Interviewer: What surface does this minibinder cover on yeast UPF0587 protein YCR090C?

Target: MPLFLVLKATLSENVTKVSIENTNESRAEFAFDLQCTSCRELHDSKVIINTFEEYAMPASKGTASFLMKCKFCSKELSVNLCAFEDEYLTDQSDDKWAKIKDVRKKHGLSKVKEDSFIPLSLDCRGCELIKFYPDTITFEVSLSSGKVMSCQLEDNEWYDYDDNLGEEVTMTDFSSSIIKGK

Starting binder: VLLEVSRKDYGYTEEEYRELLRKAFRYRRRIEQGAGYQYDEEDGRYYDLEDVELLIEKLLYYMELARRREQ

Predicted complex (target, then binder):
């Protein structure tokens, strides 16, 4: 059963799109709380996973983004992260929305509103990812002036100023959830 | 440092003033959400909405001055 990371925030009107800075040269490190499904123990530290590293799985030909043995029961746990949506679009009249809606419908995600962004699909084996922490993520914020700013959230908020527009730029009320899809 | 810059331009860089501006925007939001004031540990004082809005106005001006100095 695939899971999906869903992000939501209130963006100032001058923001046209948001993406996550995630290249091989500047990797996004996604932080989560992880729970073993076999013994149900919540691990006491966050797991940090990126979409670039691949680890060979011991008993199979596949790879995973993250591997561990459960600290409590020694079962093998794995997570695969795959990029899903590229951009958080604020303009609902954008032609890209038709394609996004079609892909969401195919994956059982029609319930996700247009005010949300789904950057990752998550394939968890032997575990669940139960909470996401955005503190390590750099967002790229595109503005109506054509300017792009780097955004790092503090307490689910970010504030800056676009000198070209003479306007404050904000990302506030950030929240995330991990939901099931198809 | 917010108290000091509320009085005059200290010749900081544009980025240094911008960091202070980000802090002032955050204070304004907290006050607007119902806090009434924000305590600044560095200055050891409270800032109300009037204090923060004046500070924002000054910081925007100081950033412009800093930008001109750095050309």
């Amino acid at each position: 059963m695939p899971l999906f990371l869903v992000l939501k925030a209130t963006l100032s009107e001058n923001v046209t799109k948001v993406s996550i800075e995630n290249t091989n040269e500047s990797r996004a490190e996604f932080a989560f709380d992880l729970q073993c499904t076999s013994c149900r123990e919540l691990h006491d530290s966050k797991v940090i996973i990126n979409t670039f590293e691949e680890y060979a799985m011991p008993a199979s030909k596949g790879t995973a983004s993250f591997l561990m043995k459960c600290k409590f029961c020694s079962k093998e746990l794995s997570v695969n992260l795959c990029a899903f949506e590229d951009e958080y679009l604020t303009d609902q009249s954008d032609d890209k929305w038709a394609k996004i809606k079609d892909v969401r419908k195919k994956h059982g995600l029609s319930k996700v509103k247009e005010d949300s962004f789904i950057p990752l699909s998550l394939d968890c084996r032997g575990c669940e990812l139960i909470k996401f922490y955005p503190d390590t993520i750099t967002f790229e914020v595109s503005l109506s002036s054509g300017k792009v700013m780097s955004c790092q959230l503090e307490d689910n908020e970010w504030y800056d100023y676009d000198d070209n527009l003479g306007e404050e730029v904000t990302m506030t009320d950030f929240s995330s959830s991990i939901i099931k899809g198809k | 440092v917010l108290l000091e810059v509320s009085r005059k331009d200290y010749g900081y860089t544009e980025e240094e003033y911008r960091e202070l501006l980000r802090k002032a925007f955050r204070y304004r939001r907290r006050i607007e959400q119902g806090a009434g004031y924000q305590y600044d540990e560095e200055d050891g004082r409270y800032y109300d909405l009037e204090d923060v809005e004046l500070l924002i106005e000054k910081l925007l001006y100081y950033m412009e001055l800093a930008r001109r100095r750095e050309q």

Designer: A patch of strands and loops where target Tyr159 and Tyr161 lie among acidic residues. The binder meets it mainly with its arginine-rich second helix. Every structure here is modelled, and every verdict on binding is predicted from those models, not measured.

Interviewer: What does p.Tyr10Leu + p.Phe25Tyr + p.Leu65Glu do to the binder?

Designer: Only Phe25, in the second helix, has steady contacts, lying against target Tyr159, Asp160, Tyr161 and Glu168. The prediction comes out level with the parent, the best design so far, which stays. Tyr25 keeps only target Tyr159 and Glu168, but neighbouring binder arginines gain contacts, perhaps compensating.

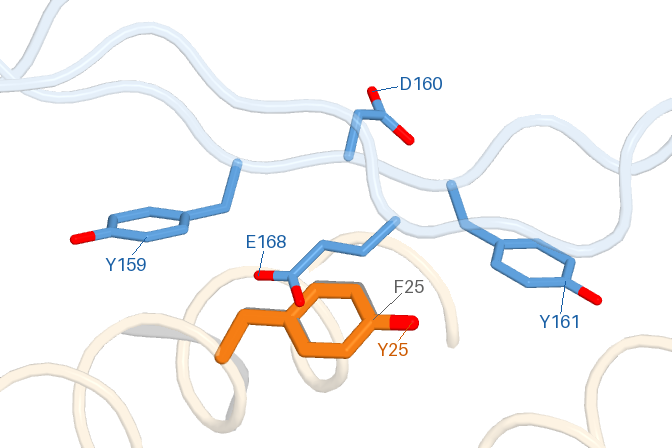
Here p.Phe25Tyr appears with the old side chain gray, the new orange, and target Tyr159, Asp160, Tyr161 and Glu168 blue. Throughout, dashed lines are the polar contacts of just the one model drawn; some don't hold up in repeat predictions, and the text doesn't count them.

Interviewer: And p.Glu14Leu + p.Leu21Met + p.Arg26Trp?

Designer: Along the second helix, Glu14 sits near target Asp163, Leu21 touches target Tyr161, and Arg26 meets target Glu154 and Tyr159. This comes out behind in the prediction. No reliable pose emerges to single out a cause.

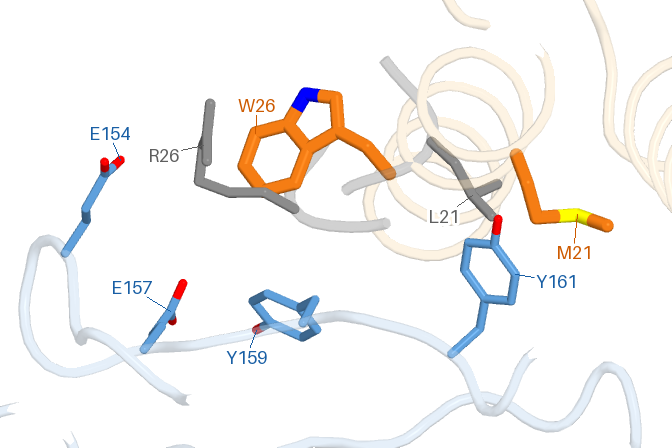
The changes p.Arg26Trp + p.Leu21Met are shown with target Glu154, Glu157, Tyr159 and Tyr161.

Interviewer: What about p.Phe25Tyr + p.Arg45Tyr + p.Leu65Arg?

Designer: Phe25 touches both target tyrosines; strand residue Arg45 and third-helix Leu65 lack steady partners. The prediction is about even, so the parent stays. The binder's placement is too uncertain to interpret.

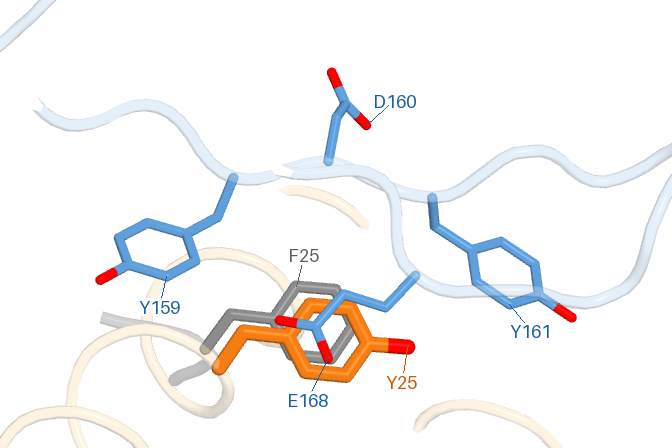
Target Tyr159, Asp160, Tyr161 and Glu168 surround p.Phe25Tyr.

Interviewer: And p.Phe25Tyr + p.Leu65Arg + p.Arg67Ala?

Designer: Alongside those two familiar positions, third-helix Arg67 forms a salt bridge with target Asp163. The variant probably comes out behind, with no dependable contacts to explain why.

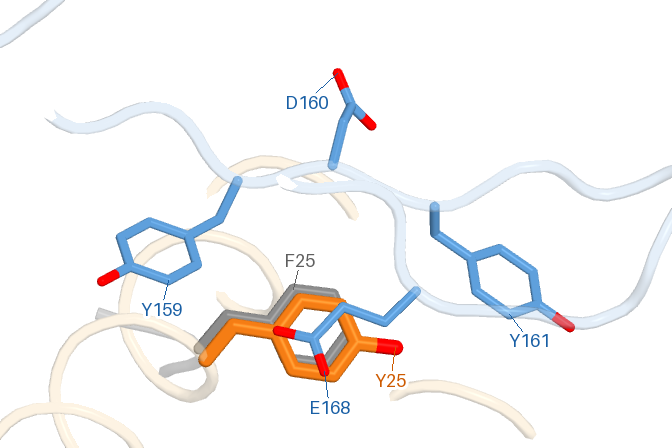
This round's p.Phe25Tyr appears beside target Tyr159, Asp160, Tyr161 and Glu168.

Interviewer: How does p.Arg18His + p.Arg22Tyr + p.Arg67Lys fare?

Designer: Arg18 pairs with target Asp160 and Asp163 and hydrogen-bonds to the target's Tyr161 backbone. Arg22 pairs with target Asp160, Arg67 with target Asp163. The prediction puts this behind. Its pose is uncertain, but removing positive charge beside those aspartates is a plausible cost.

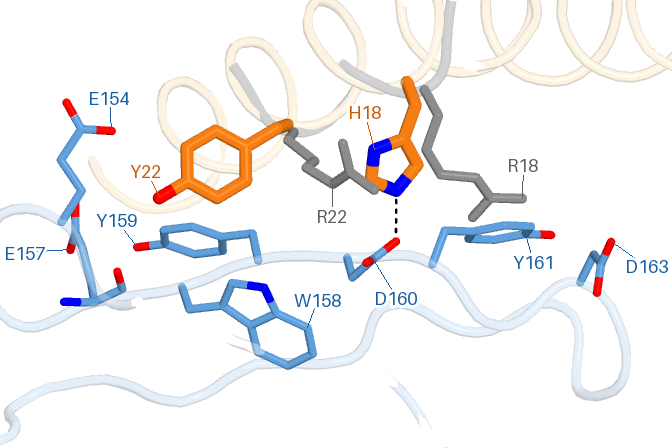
The changes p.Arg22Tyr + p.Arg18His appear with target residues including Asp160, Tyr161 and Asp163.

Interviewer: What of p.Arg18Tyr + p.Arg29His + p.Gln38Val?

Designer: Arg18 holds those aspartates, while Arg29 bridges to target Glu157 and Asp173 and rests on target Tyr159 and Thr172. Strand residue Gln38 has no steady partner. This comes out behind, without a trustworthy pose. Lost salt bridges may contribute, though no change is isolated.

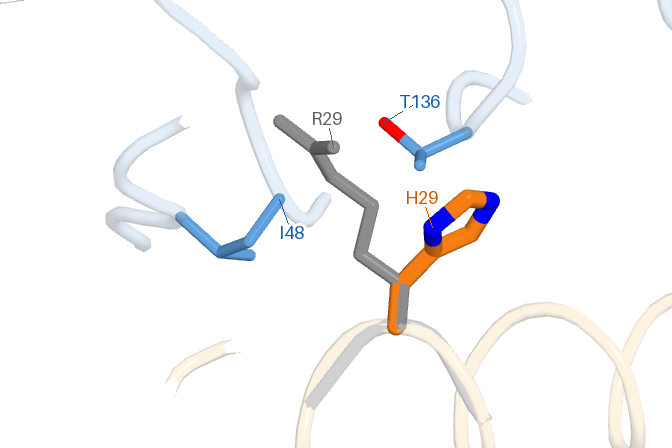
With the old binder laid onto the new pose, p.Arg29His appears near target Ile48 and Thr136.

Interviewer: And p.Ser6Ala + p.Arg67Ala?

Designer: First-helix Ser6 makes no lasting contact; Arg67 pairs with target Asp163. The prediction is level, and the parent stays. That bridge disappears while binder Arg22 and Arg26 gain contacts, suggesting it is dispensable.

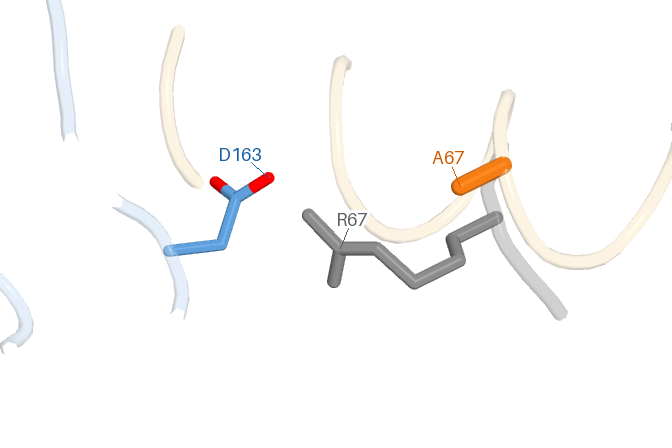
The change p.Arg67Ala is shown beside target Asp163.

Interviewer: What happens with p.Phe25Ser + p.Met63His?

Designer: Phe25 spans the target tyrosines, and third-helix Met63 just grazes target Tyr161 and Asp163. The pair falls behind in the prediction. No clear pose results, but small, polar serine probably cannot replace the ring's packing.

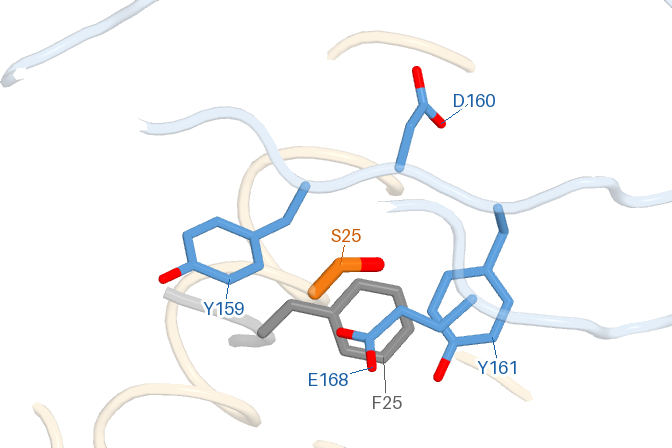
Target Tyr159, Asp160, Tyr161 and Glu168 frame p.Phe25Ser.

Interviewer: And p.Arg22His + p.Phe25Lys + p.Leu60Met?

Designer: Arg22 pairs with target Asp160, while Phe25 and third-helix Leu60 both lean on target Tyr161. This comes out behind, its placement unresolved. Lysine might suit the surrounding acids, but it lacks the flat face that seems useful here.

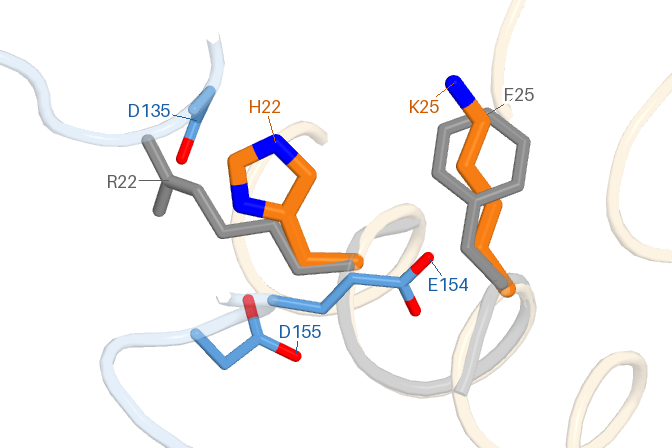
With the old binder laid onto the new pose, p.Arg22His + p.Phe25Lys appears with target Asp135, Glu154 and Asp155.

Interviewer: How about p.Leu21Val + p.Arg22Asn + p.Arg67Tyr?

Designer: The old residues meet target Tyr161, Asp160 and Asp163, respectively. In the prediction this is probably behind. The pose is unreliable, though shorter side chains at 21 and 22 might fail to reach their partners.

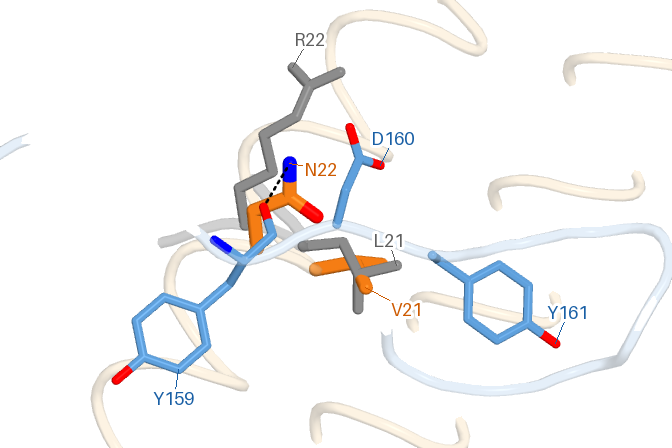
The changes p.Arg22Asn + p.Leu21Val are drawn with target Tyr159, Asp160 and Tyr161.

Interviewer: And p.Arg26Lys + p.Arg29His?

Designer: Both arginines lie against target Tyr159; Arg26 bridges to target Glu154, Arg29 to target Glu157 and Asp173. The pair comes out ahead in the prediction and becomes the parent. Those bridges vanish, yet both new residues still touch target Tyr159, and His29 keeps target Thr172. Packing may matter more than charge here, though neither change is tested alone. The earlier setback involving His29 may therefore reflect its companions.

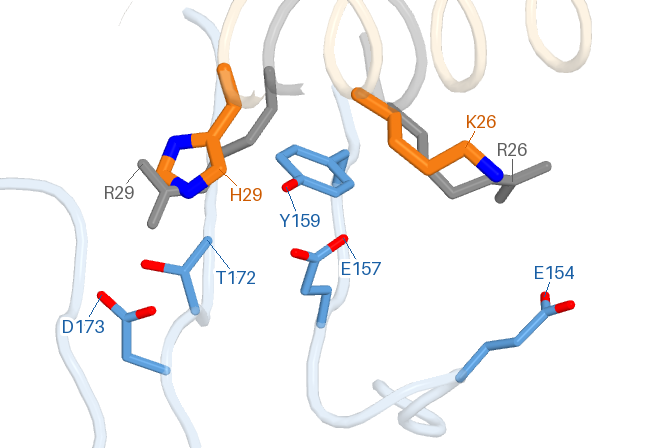
Target Glu154, Glu157, Tyr159, Thr172 and Asp173 accompany p.Arg29His + p.Arg26Lys.

Interviewer: What about p.Ile31Leu + p.Arg67Ala?

Designer: Second-helix Ile31 has no steady partner; Arg67 bridges to target Asp163. The result is a predicted tie, so neither change is kept. Neither new residue engages the target, and the bridge again looks optional.

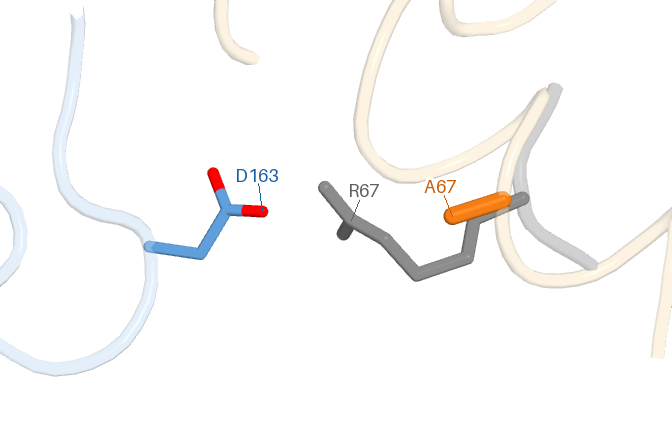
Target Asp163 is drawn beside p.Arg67Ala.

Interviewer: And p.Glu14Asn + p.Arg18Tyr + p.His29Met?

Designer: Glu14 neighbours target Asp163, Arg18 holds target Asp160, Tyr161 and Asp163, and His29 rests on target Tyr159 and Thr172. This lands far behind in the prediction. Without a credible pose, losing Arg18's network or His29's ring is only a likely explanation.

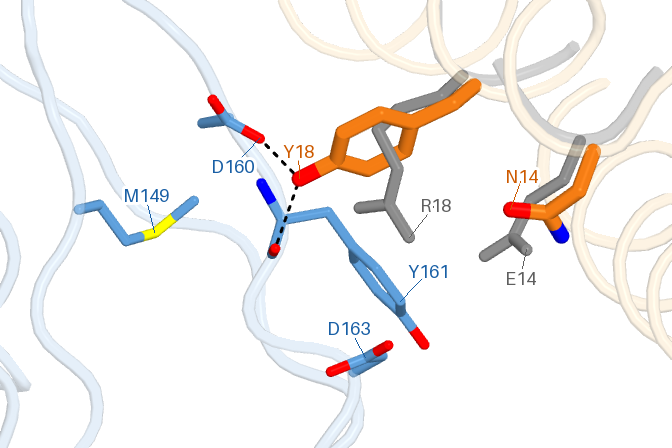
The changes p.Arg18Tyr + p.Glu14Asn appear with target Met149, Asp160, Tyr161 and Asp163.

Interviewer: What does p.Lys8Arg + p.Glu14Tyr + p.Gln33Arg do?

Designer: Loop residue Lys8 and second-helix Gln33 lack steady contacts, while Glu14 puts negative charge near target Asp163. The prediction places this ahead, and all three carry forward. Tyr14 hydrogen-bonds to target Asp163, Arg33 bridges to target Asp173, and Arg8 remains unengaged. Relieved repulsion and the added bridge could both help, although binder Arg18 now sits near the like-charged target Lys147.

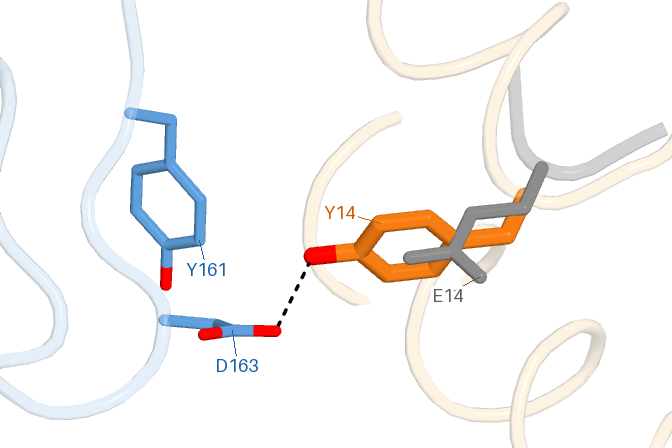
The change p.Glu14Tyr is shown with target Tyr161 and Asp163.

Interviewer: And p.Glu32Arg + p.Glu41Pro + p.Leu65Arg?

Designer: These sit in the second helix, a loop and the third helix, none steadily touching the target. The variant comes out slightly ahead and becomes the parent. The new residues make no steady contacts either, so contacts don't explain it. A more positive binder may suit this acidic patch.

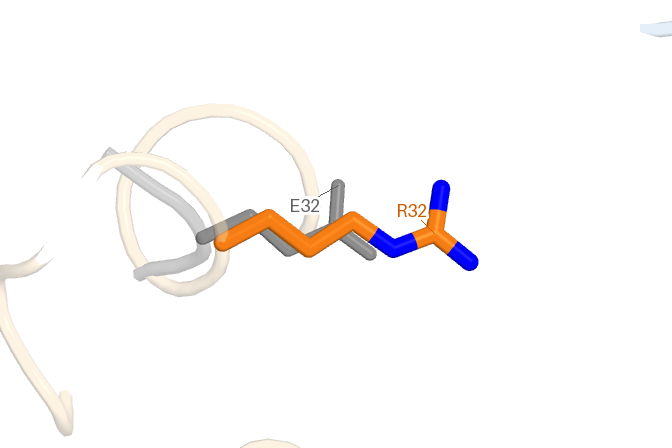
The change p.Glu32Arg is shown with no target residue close enough to draw.

Interviewer: How about p.Tyr47Phe + p.Arg67Ala?

Designer: Strand residue Tyr47 has no lasting contact; Arg67 still pairs with target Asp163. The prediction is level, leaving the parent in place. That bridge goes, while binder Arg33 gains one to target Glu157, possibly offsetting it.

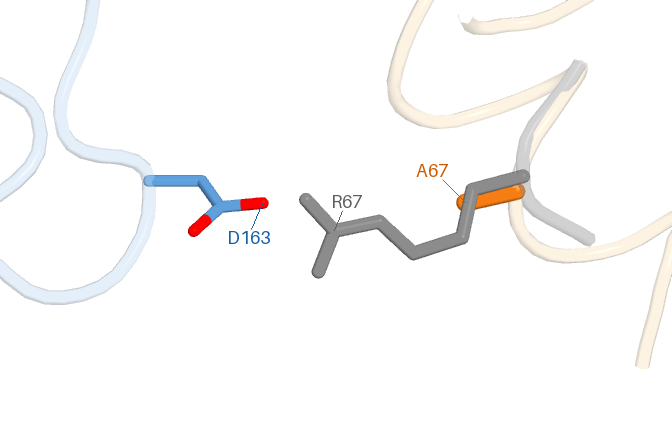
This round's p.Arg67Ala appears with target Asp163.

Interviewer: And p.Leu21Ile + p.His29Val?

Designer: Leu21 lies against target Tyr161, His29 against target Tyr159 and Thr172. This comes out far behind in the prediction, with no settled pose. Both replacements branch close to the backbone, which may disfavor the helix or spoil its fit against the tyrosines.

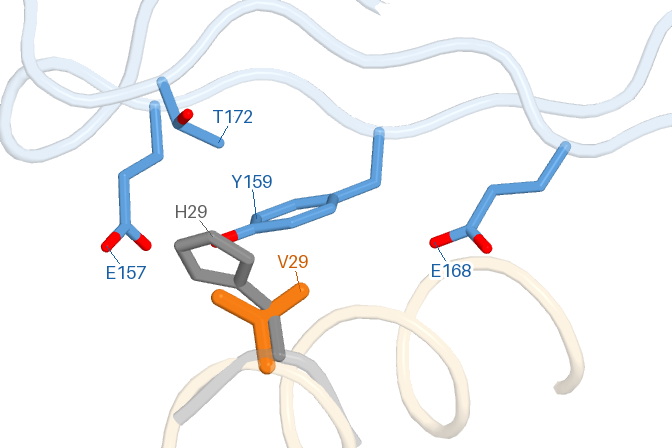
Target Glu157, Tyr159, Glu168 and Thr172 surround p.His29Val.

Interviewer: Which design is best overall?

Designer: The one carrying p.Lys8Arg + p.Glu14Tyr + p.Arg26Lys + p.Arg29His + p.Glu32Arg + p.Gln33Arg + p.Glu41Pro + p.Leu65Arg. It comes out far ahead of the start in the prediction, with a moderately confident interface.

Its sequence: VLLEVSRRDYGYTYEEYRELLRKAFKYRHRIRRGAGYQYDPEDGRYYDLEDVELLIEKLLYYMERARRREQ

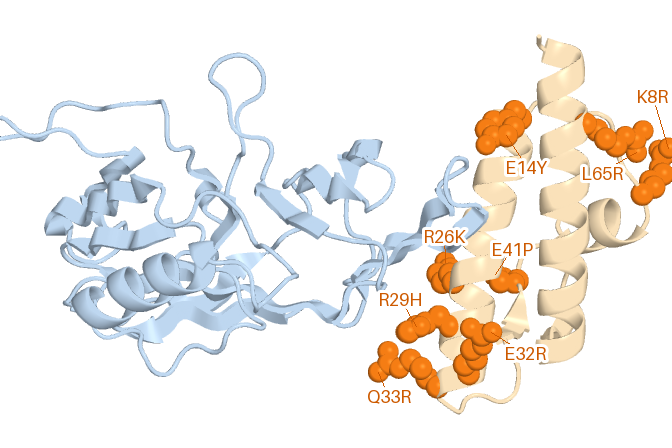
The whole final complex shows the target pale blue, the binder pale orange, and side chains differing from the start as orange spheres.

Interviewer: So what does this target want from a binder?

Designer: The predictions favor a helix that covers the two target tyrosines and offers positive charge to the acids around them. Binder Leu21, Leu60 and Met63 give target Tyr161 hydrophobic company, an aromatic ring at 25 sits centrally, and Lys26 with His29 covers target Tyr159. Arginines at 18, 22, 28, 30 and 33 supply salt bridges, while the one at 67 appears optional. At 14, a hydrogen-bond donor seems preferable to an acid.

They disfavor designs that replace Arg18 or Arg22, lose the ring at 25, swap Leu21 even for similar residues, or put methionine or valine at 29. Because those changes came in groups, each individual preference remains an inference.